Side-chain edits in a minibinder against a bacterial cyclase

The target is a bacterial cyclase, or possibly one domain of it, with this sequence: MPTFDFEFIVNAPLCVVQDFHRDTRALKLLTPPPTVVQLHKIEPLAEGSVSEFTLWVGPLPLKWRAVHHNVGPAGFTDVQESGPAKKWEHTHTFEIVNPESTRILEHIEFEHRRDFWGIVTRILFARPNLFAMFTYRKLVTRLRCTRKTISIHSQQR

The starting design is an 82-residue minibinder: GEEFSVELEESDFYPALVITIEKGDKVIQIELVENPESKNPNDGYISIIVYDKKDPKNYKYYVMPKSKDNGKDLIEFVLSLL

Structure prediction before any mutation:
Amino acid sequence: MPTFDFEFIVNAPLCVVQDFHRDTRALKLLTPPPTVVQLHKIEPLAEGSVSEFTLWVGPLPLKWRAVHHNVGPAGFTDVQESGPAKKWEHTHTFEIVNPESTRILEHIEFEHRRDFWGIVTRILFARPNLFAMFTYRKLVTRLRCTRKTISIHSQQR
Amino acid sequence: GEEFSVELEESDFYPALVITIEKGDKVIQIELVENPESKNPNDGYISIIVYDKKDPKNYKYYVMPKSKDNGKDLIEFVLSLL
Repeated sequence: MPTFDFEFIVNAPLCVVQDFHRDTRALKLLTPPPTVVQLHKIEPLAEGSVSEFTLWVGPLPLKWRAVHHNVGPAGFTDVQESGPAKKWEHTHTFEIVNPESTRILEHIEFEHRRDFWGIVTRILFARPNLFAMFTYRKLVTRLRCTRKTISIHSQQR
Repeated sequence: GEEFSVELEESDFYPALVITIEKGDKVIQIELVENPESKNPNDGYISIIVYDKKDPKNYKYYVMPKSKDNGKDLIEFVLSLL
């Protein structure tokens, strides 16, 4: 079973990283051009919540229905219920590094269909393309994870 | 005596405020999150993460609804964690 792993650190607290991923607008921000995201049904991130969207790769529509599982402070799993892959499970894991930074671990388990769509996904989800996509996502995530921060630091004298 | 510093950063994504309290190795991070689909600023939630810098994997996570009447309860809860 093909898998893909990607890891990076964001200069933002865990709660900021969680919030960034709760909003479905993040999907549009995290999808690199020239792919276009068309949102159909986007529910707030929660156990069993649904996202329905179309990824347009030129004239080719990739219709996708995803359901979210294991939603919590440490991450969530995005499972394809309907779409171009035979299987697609994308697990986001968030780990505290220190008060100002968070590690994000991306893990994808997927399988290709045996029809026309399997040819499409073998091309689109080839390791170089996935690596490019997640490098783009890394840069956007780092840029967008800024919040109003009030820091209260206590020292004894 | 104790010394406190305050730093404020704006959010470009969610209208939210993060308050970070550090006392020695203990960290308490409080996020005040607005519901972006609601015009009511009290329609959101408060998340609280508490951990020791030396063992951040063993953090505790708390969530409560945002309301006009729970600011005192939040302060008392946060003080109980210090």

The site has two main parts. The target's C-terminal strand, from Lys148 to Arg157, pairs with the binder's first two strands in the starting model. Nearby, a largely helical stretch from Leu14 to Leu29 offers both nonpolar side chains (Cys15, Val16, Phe20) and charged ones (Asp19, Arg22, Asp23, Arg25). The binder's later strands and loops also reach target Pro73, Ile96 and Pro99.

All structures and binding changes here come from a computer model's assessment of each variant's interface, and none is measured. Each mutant is compared with the template, meaning the best design so far.

1. S11Y changes Ser11 in the binder's first strand, where it hydrogen bonds to target Arg147. Predicted affinity rises, and this mutant becomes the template. Tyr11 gives up the hydrogen bond and rests against target Val16, while binder Glu9 shifts from target Thr149 to Arg147. The likely benefit is that a larger side chain covers a nonpolar spot that serine leaves open.

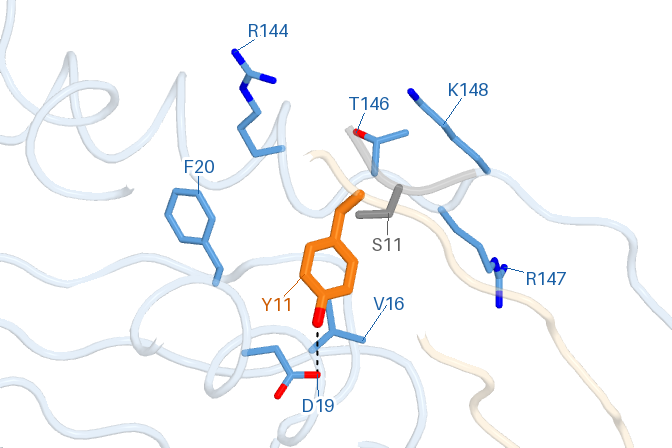
S11Y is shown with the old side chain in gray, the new one in orange, and target residues including Val16 and Arg147 in blue. Here and below, any dashes link polar atoms that lie close in one sampled model; the description keeps to bonds found in a majority of the models.

2. F13N replaces a binder loop phenylalanine that lies against target Phe20, Asp23 and Leu29. The mutant is expected to be a weaker binder, so Phe13 stays. Asn13 still touches Phe20, reaches target Arg144, and hydrogen bonds to the target backbone at Val16 and Arg144, but it leaves Asp23 and Leu29. In this template, the new polar contacts apparently fail to make up for the ring's packing.

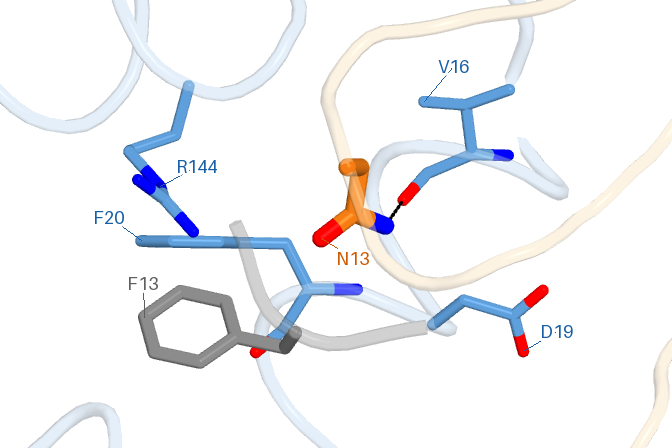
F13N is shown near target Val16, Phe20 and Arg144, with the old binder laid onto the new pose.

3. F4I puts a branched aliphatic residue near the start of the binder's first strand, where Phe4 only grazes target Ser154, Gln155 and Arg157. Predicted affinity is about the same, and the template is kept. Ile4 is just as loosely placed, beside target Ser154, Gln155 and Gln156. The ring probably buries too little surface here to be missed.

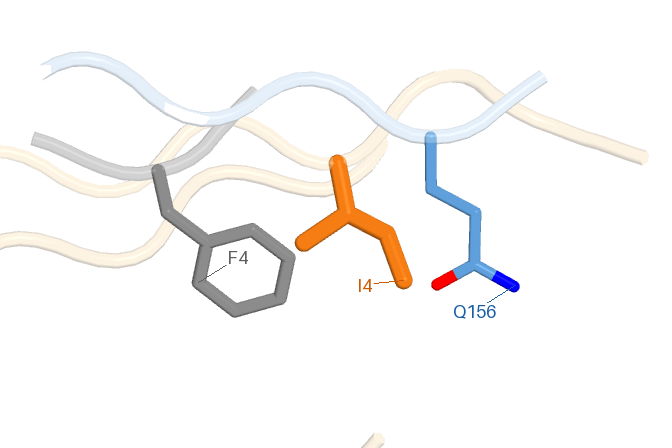
F4I appears beside target Gln156, with the old binder superimposed on the new pose.

4. Y14P alters the binder loop after the first strand, at a tyrosine that contacts target Asp23 in the template. The edit is predicted to be helpful and is carried forward. Pro14 sits against target Asp19. Elsewhere, binder Tyr11 reaches target Cys145 and binder Glu37 hydrogen bonds to target Thr24, although binder Tyr45 loses its hydrogen bond to target Arg22. Proline restricts the backbone, so it may hold the loop in a shape that suits this surface.

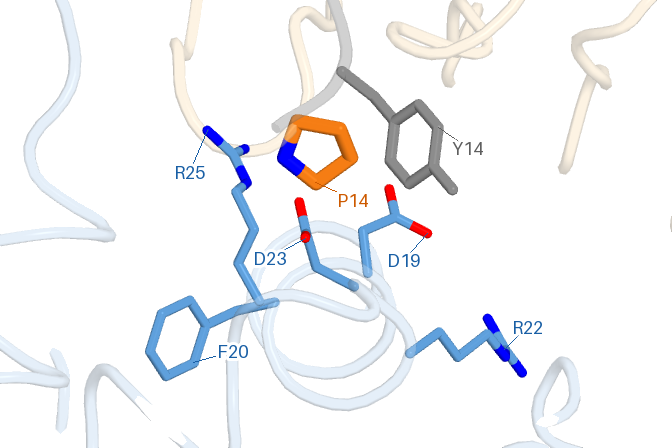
Y14P is drawn with target Asp19, Phe20, Arg22, Asp23 and Arg25.

5. P14R exchanges that proline, and its contact with target Asp19, for a long, positively charged side chain. Predicted affinity falls, and the template keeps Pro14. Arg14 does form salt bridges with target Asp19 and Asp23, while its neighbor Phe13 stops packing against target Arg25 and makes other contacts. Exposed salt bridges compete with water and often yield little, which may be too small a return for loosening the loop.

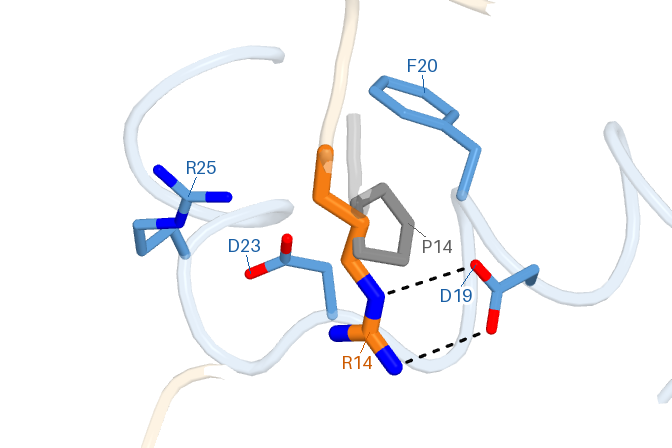
P14R is shown beside target Asp19, Asp23 and Arg25.

6. E9D shortens an acidic residue in the binder's first strand. Glu9 forms a salt bridge with target Arg147 but also lies near the negative charge of target Glu100. The edit is predicted to be harmless, with no gain, and is not kept. Asp9 still touches Arg147 and hydrogen bonds to target Thr149. Both the salt bridge and the close approach to Glu100 disappear, as does the bridge from binder Asp12 to target Lys148, so gains and losses plausibly cancel.

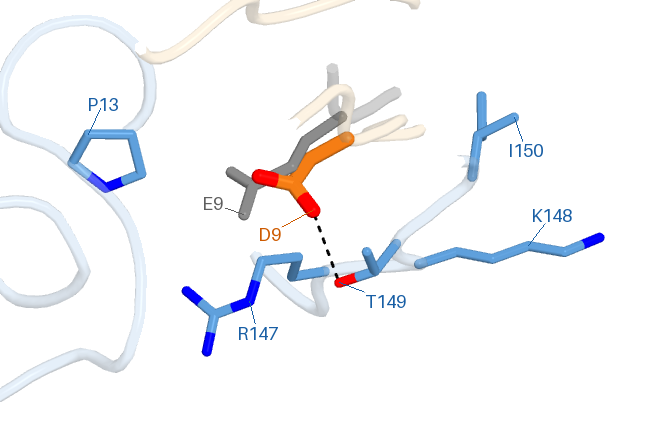
E9D appears with target Arg147, Lys148 and Thr149.

7. V6I adds one carbon to binder Val6, a first-strand residue in marginal contact with target Ile152, His153 and Ser154. Predicted binding hardly moves, leaving the template as it is. Ile6 makes a backbone hydrogen bond with His153, and binder Glu37 loses its bond to target Thr24. Both side chains suit a strand, and the extra carbon seems to find nothing useful to cover.

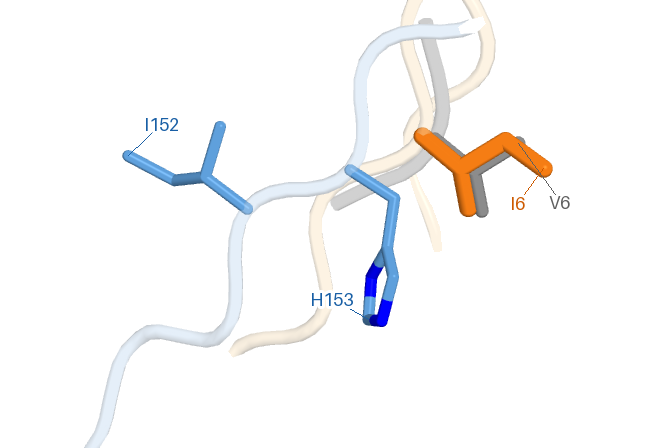
V6I is drawn next to target Ile152 and His153.

8. P14N places a small polar residue in the binder loop where Pro14 meets target Asp19. This mutant is expected to be a weaker binder and is set aside. Asn14 hydrogen bonds to Asp19, and the binder's first strand gains backbone bonds to the target's terminal strand. However, binder Tyr11 loses target Cys145 and binder Phe13 loses target Arg25. As with arginine, added polar contacts seem to be worth less than the loop shape that proline supports.

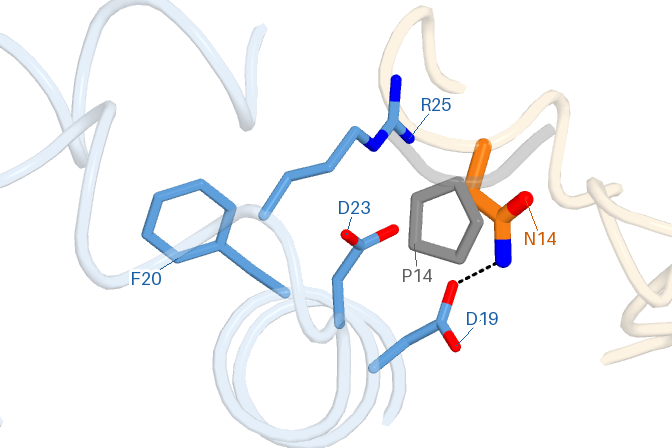
P14N is shown with target Asp19, Phe20, Asp23 and Arg25.

9. Y11F removes the hydroxyl from binder Tyr11, which by now contacts target Pro13, Val16, Cys145, Thr146 and Arg147. Predicted affinity holds steady, and Tyr11 stays. Phe11 touches all the same residues, suggesting that the hydroxyl contributes little and that the position works through nonpolar packing.

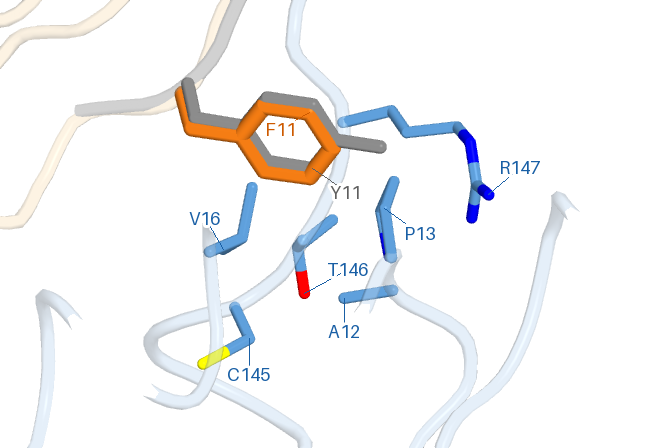
Y11F is surrounded by target Pro13, Val16, Cys145, Thr146 and Arg147.

10. Y11V takes the whole ring out of that same patch and leaves a short, branched side chain on the binder. The mutant is expected to bind about as well as the template, which is retained. Of the tyrosine's partners, Val11 keeps only target Val16. Tyrosine, phenylalanine and valine all reach Val16, whereas the original serine does not, so this may be the contact that counts.

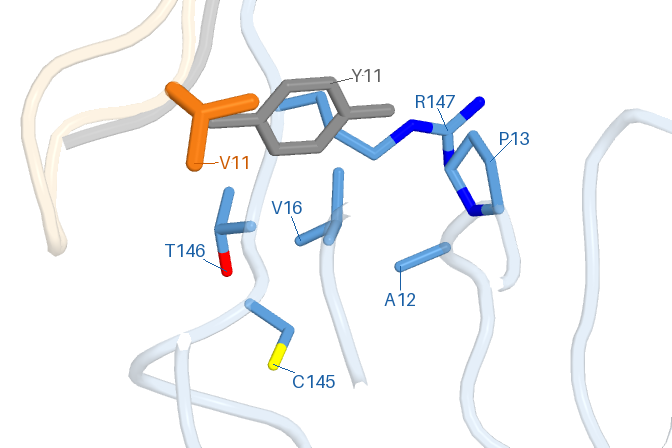
Y11V is shown near target Pro13, Val16 and Cys145.

11. V18M lengthens a residue in the binder's second strand that lies against target Cys15. The edit is predicted to be neutral and is not adopted. Met18 keeps Cys15 and extends to target Pro13, which binder Gln29 now touches too, but binder Tyr11 loses its own contact there. Coverage of the patch seems to be redistributed more than increased.

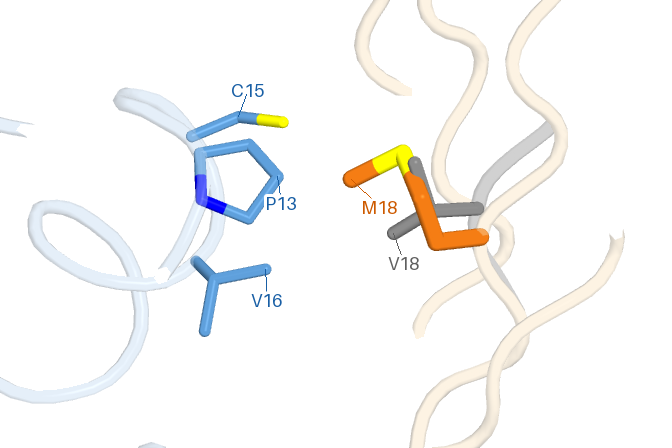
V18M appears with target Pro13, Cys15 and Val16.

12. E7N removes the charge from binder Glu7, a first-strand residue close to the similarly charged target Glu100. There is no clear change in predicted affinity, so Glu7 remains. Asn7 avoids the like-charge pairing and hydrogen bonds to target His153. The repulsion may be weak to begin with, perhaps because water screens it.

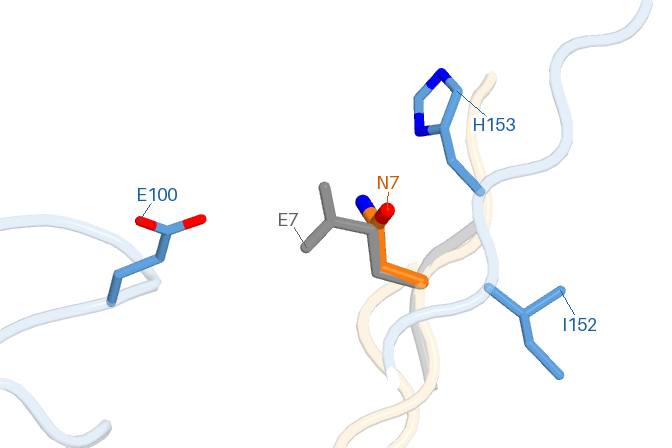
E7N is drawn with target Glu100, Ile152 and His153.

13. E31S removes an acid from the binder's third strand, where Glu31 touches target Cys15 and sits close to target Asp19. The mutant is expected to be a stronger binder and becomes the template. Ser31 keeps the Cys15 contact and hydrogen bonds to Asp19, while binder Glu22 and Gln29 gain contacts with target Pro99 and Pro13, respectively. The likely reason is that a small hydrogen-bond donor replaces a repelling charge in a closely packed part of the interface.

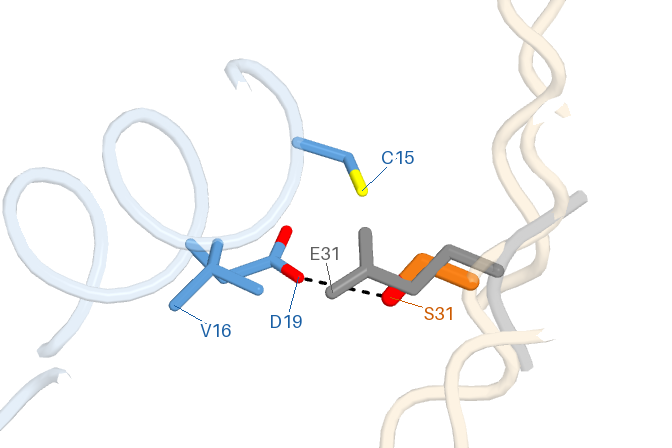
E31S is shown facing target Cys15, Val16 and Asp19.

14. E7N is now made in the template carrying Ser31, where binder Glu7 still lies near target Glu100. Predicted affinity again stays level, and the edit is dropped. Asn7 both touches and hydrogen bonds to target His153. Binder Phe4 picks up target Gln156, and binder Glu22 loses target Pro99. Relieving a like-charge pair appears to pay at some positions and not at others.

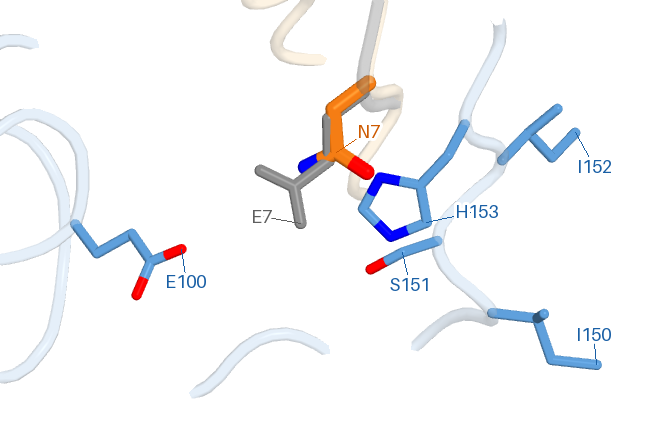
E7N appears near target Glu100 and the strand from Ile150 to His153.

15. F13N is also repeated in the current template, where binder Phe13 contacts target Phe20, Asp23, Arg25 and Leu29. This time the edit is predicted to be harmless, though it brings no gain and is not kept. Asn13 leaves those residues for target Arg144, hydrogen bonding to both its side chain and its backbone. The template has acquired Pro14 and Ser31 since mutant 2 and may tolerate the loss of the ring better, but the contacts do not settle why the results differ.

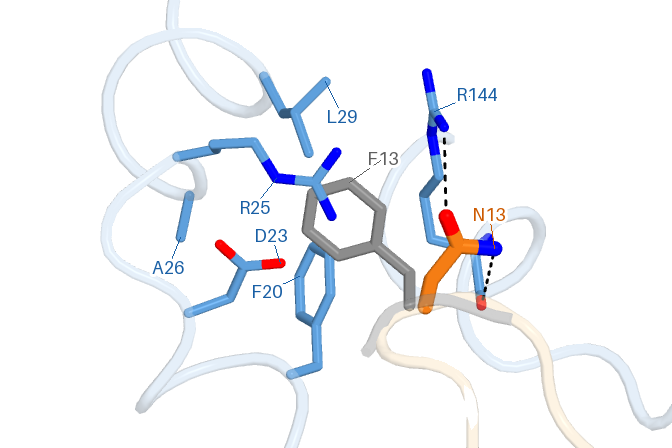
F13N is drawn with target Phe20, Asp23, Arg25, Leu29 and Arg144.

16. P14L puts a larger nonpolar side chain in place of binder Pro14, which rests on target Asp19. The edit is predicted to be harmful, and proline stays. Leu14 only brushes target Asp19, Asp23 and Arg25, and binder Glu22 loses target Pro99. Aromatic, charged, polar and aliphatic residues have all ranked below proline here, which points to its compact ring and constrained backbone as the probable advantage.

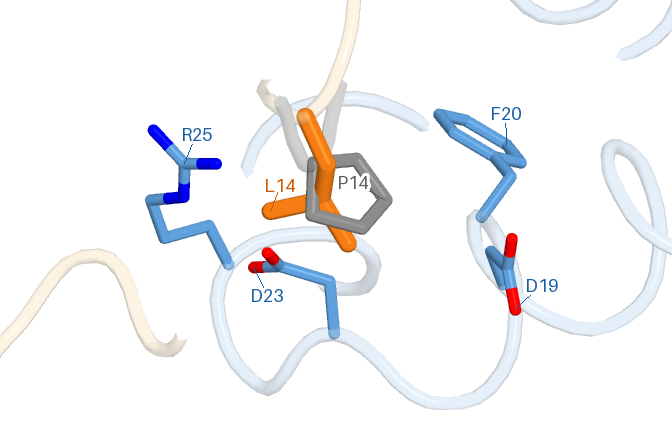
P14L is shown near target Asp19, Asp23 and Arg25.

17. V33I enlarges binder Val33, a third-strand residue just within reach of target Asp19. Predicted affinity falls, so the template is unchanged. Ile33 now presses against Asp19, which loses both its hydrogen bond from binder Ser31 and its packing with binder Tyr45. Binder Gln29 also loses target Pro13. The added carbon probably crowds the aspartate and disturbs partners that suit it better.

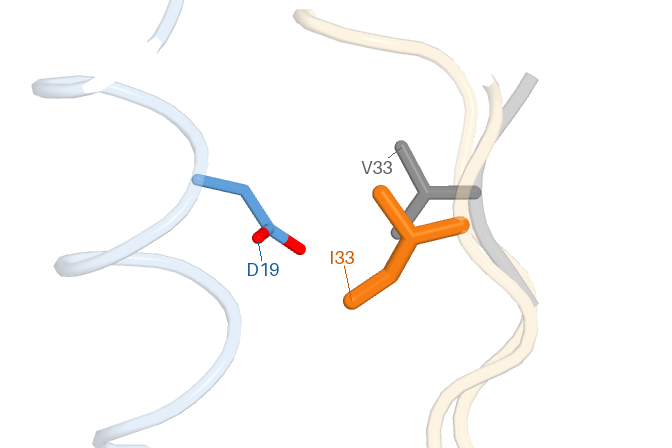
V33I is drawn beside target Asp19.

18. E3N gives the binder a shorter, neutral residue near its N terminus, where Glu3 lies against target Gln156. The mutant is expected to bind much like the template and does not replace it. Asn3 keeps only a glancing contact with Gln156, suggesting that this side chain at the edge of the interface contributes little.

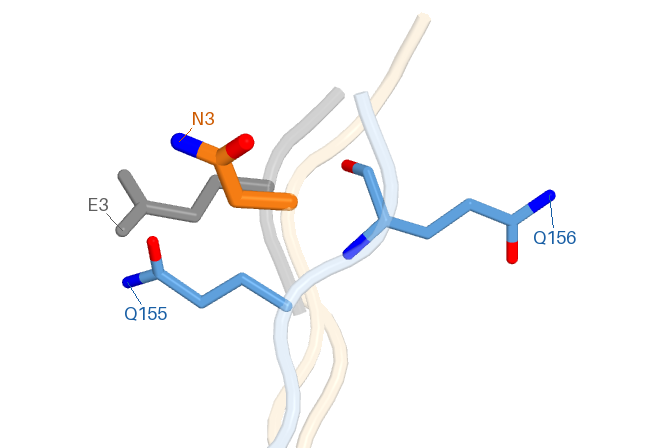
E3N appears next to target Gln155 and Gln156.

The best design overall is mutant 13, which carries S11Y, Y14P and E31S. It is expected to be a far stronger binder than the starting design, and its interface is predicted with confidence.

Its sequence is: GEEFSVELEEYDFPPALVITIEKGDKVIQISLVENPESKNPNDGYISIIVYDKKDPKNYKYYVMPKSKDNGKDLIEFVLSLL

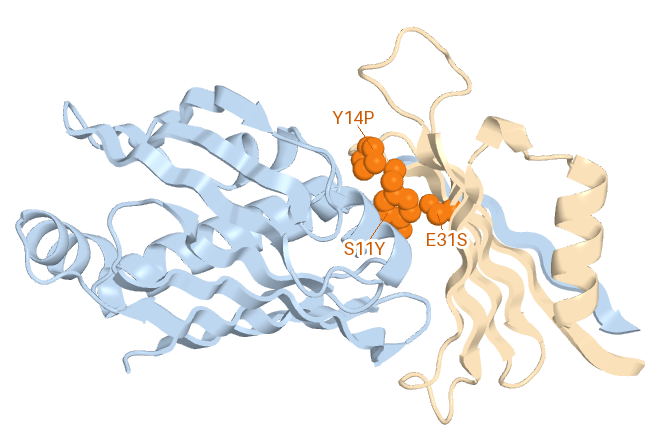
The final complex is shown with the target in pale blue, the binder in pale orange, and the side chains from S11Y, Y14P and E31S as orange spheres.

The predictions favor a binder that fits closely around target Val16 and Asp19. Binder position 11 needs a side chain with enough nonpolar surface to reach Val16, and tyrosine, phenylalanine and valine serve about equally. Position 14 favors proline over every alternative tried, and position 31 favors a small, neutral hydrogen-bond donor, serine, over glutamate. Phenylalanine is the safer choice at binder position 13, although its value depends on the rest of the design. The final model also has binder Ile49, Tyr51 and Tyr59 covering a nonpolar surface made of target Leu14, Cys15, Pro73 and Ile96, but no mutant tests those positions.

The predictions are largely indifferent to the edits tried at binder positions 3, 4, 6, 7 and 9, along the target's terminal strand, and to methionine at position 18. They argue against placing an acid at position 31 or extra bulk at position 33, both beside target Asp19, and against giving up the loop proline, even for a residue that offers salt bridges or hydrogen bonds.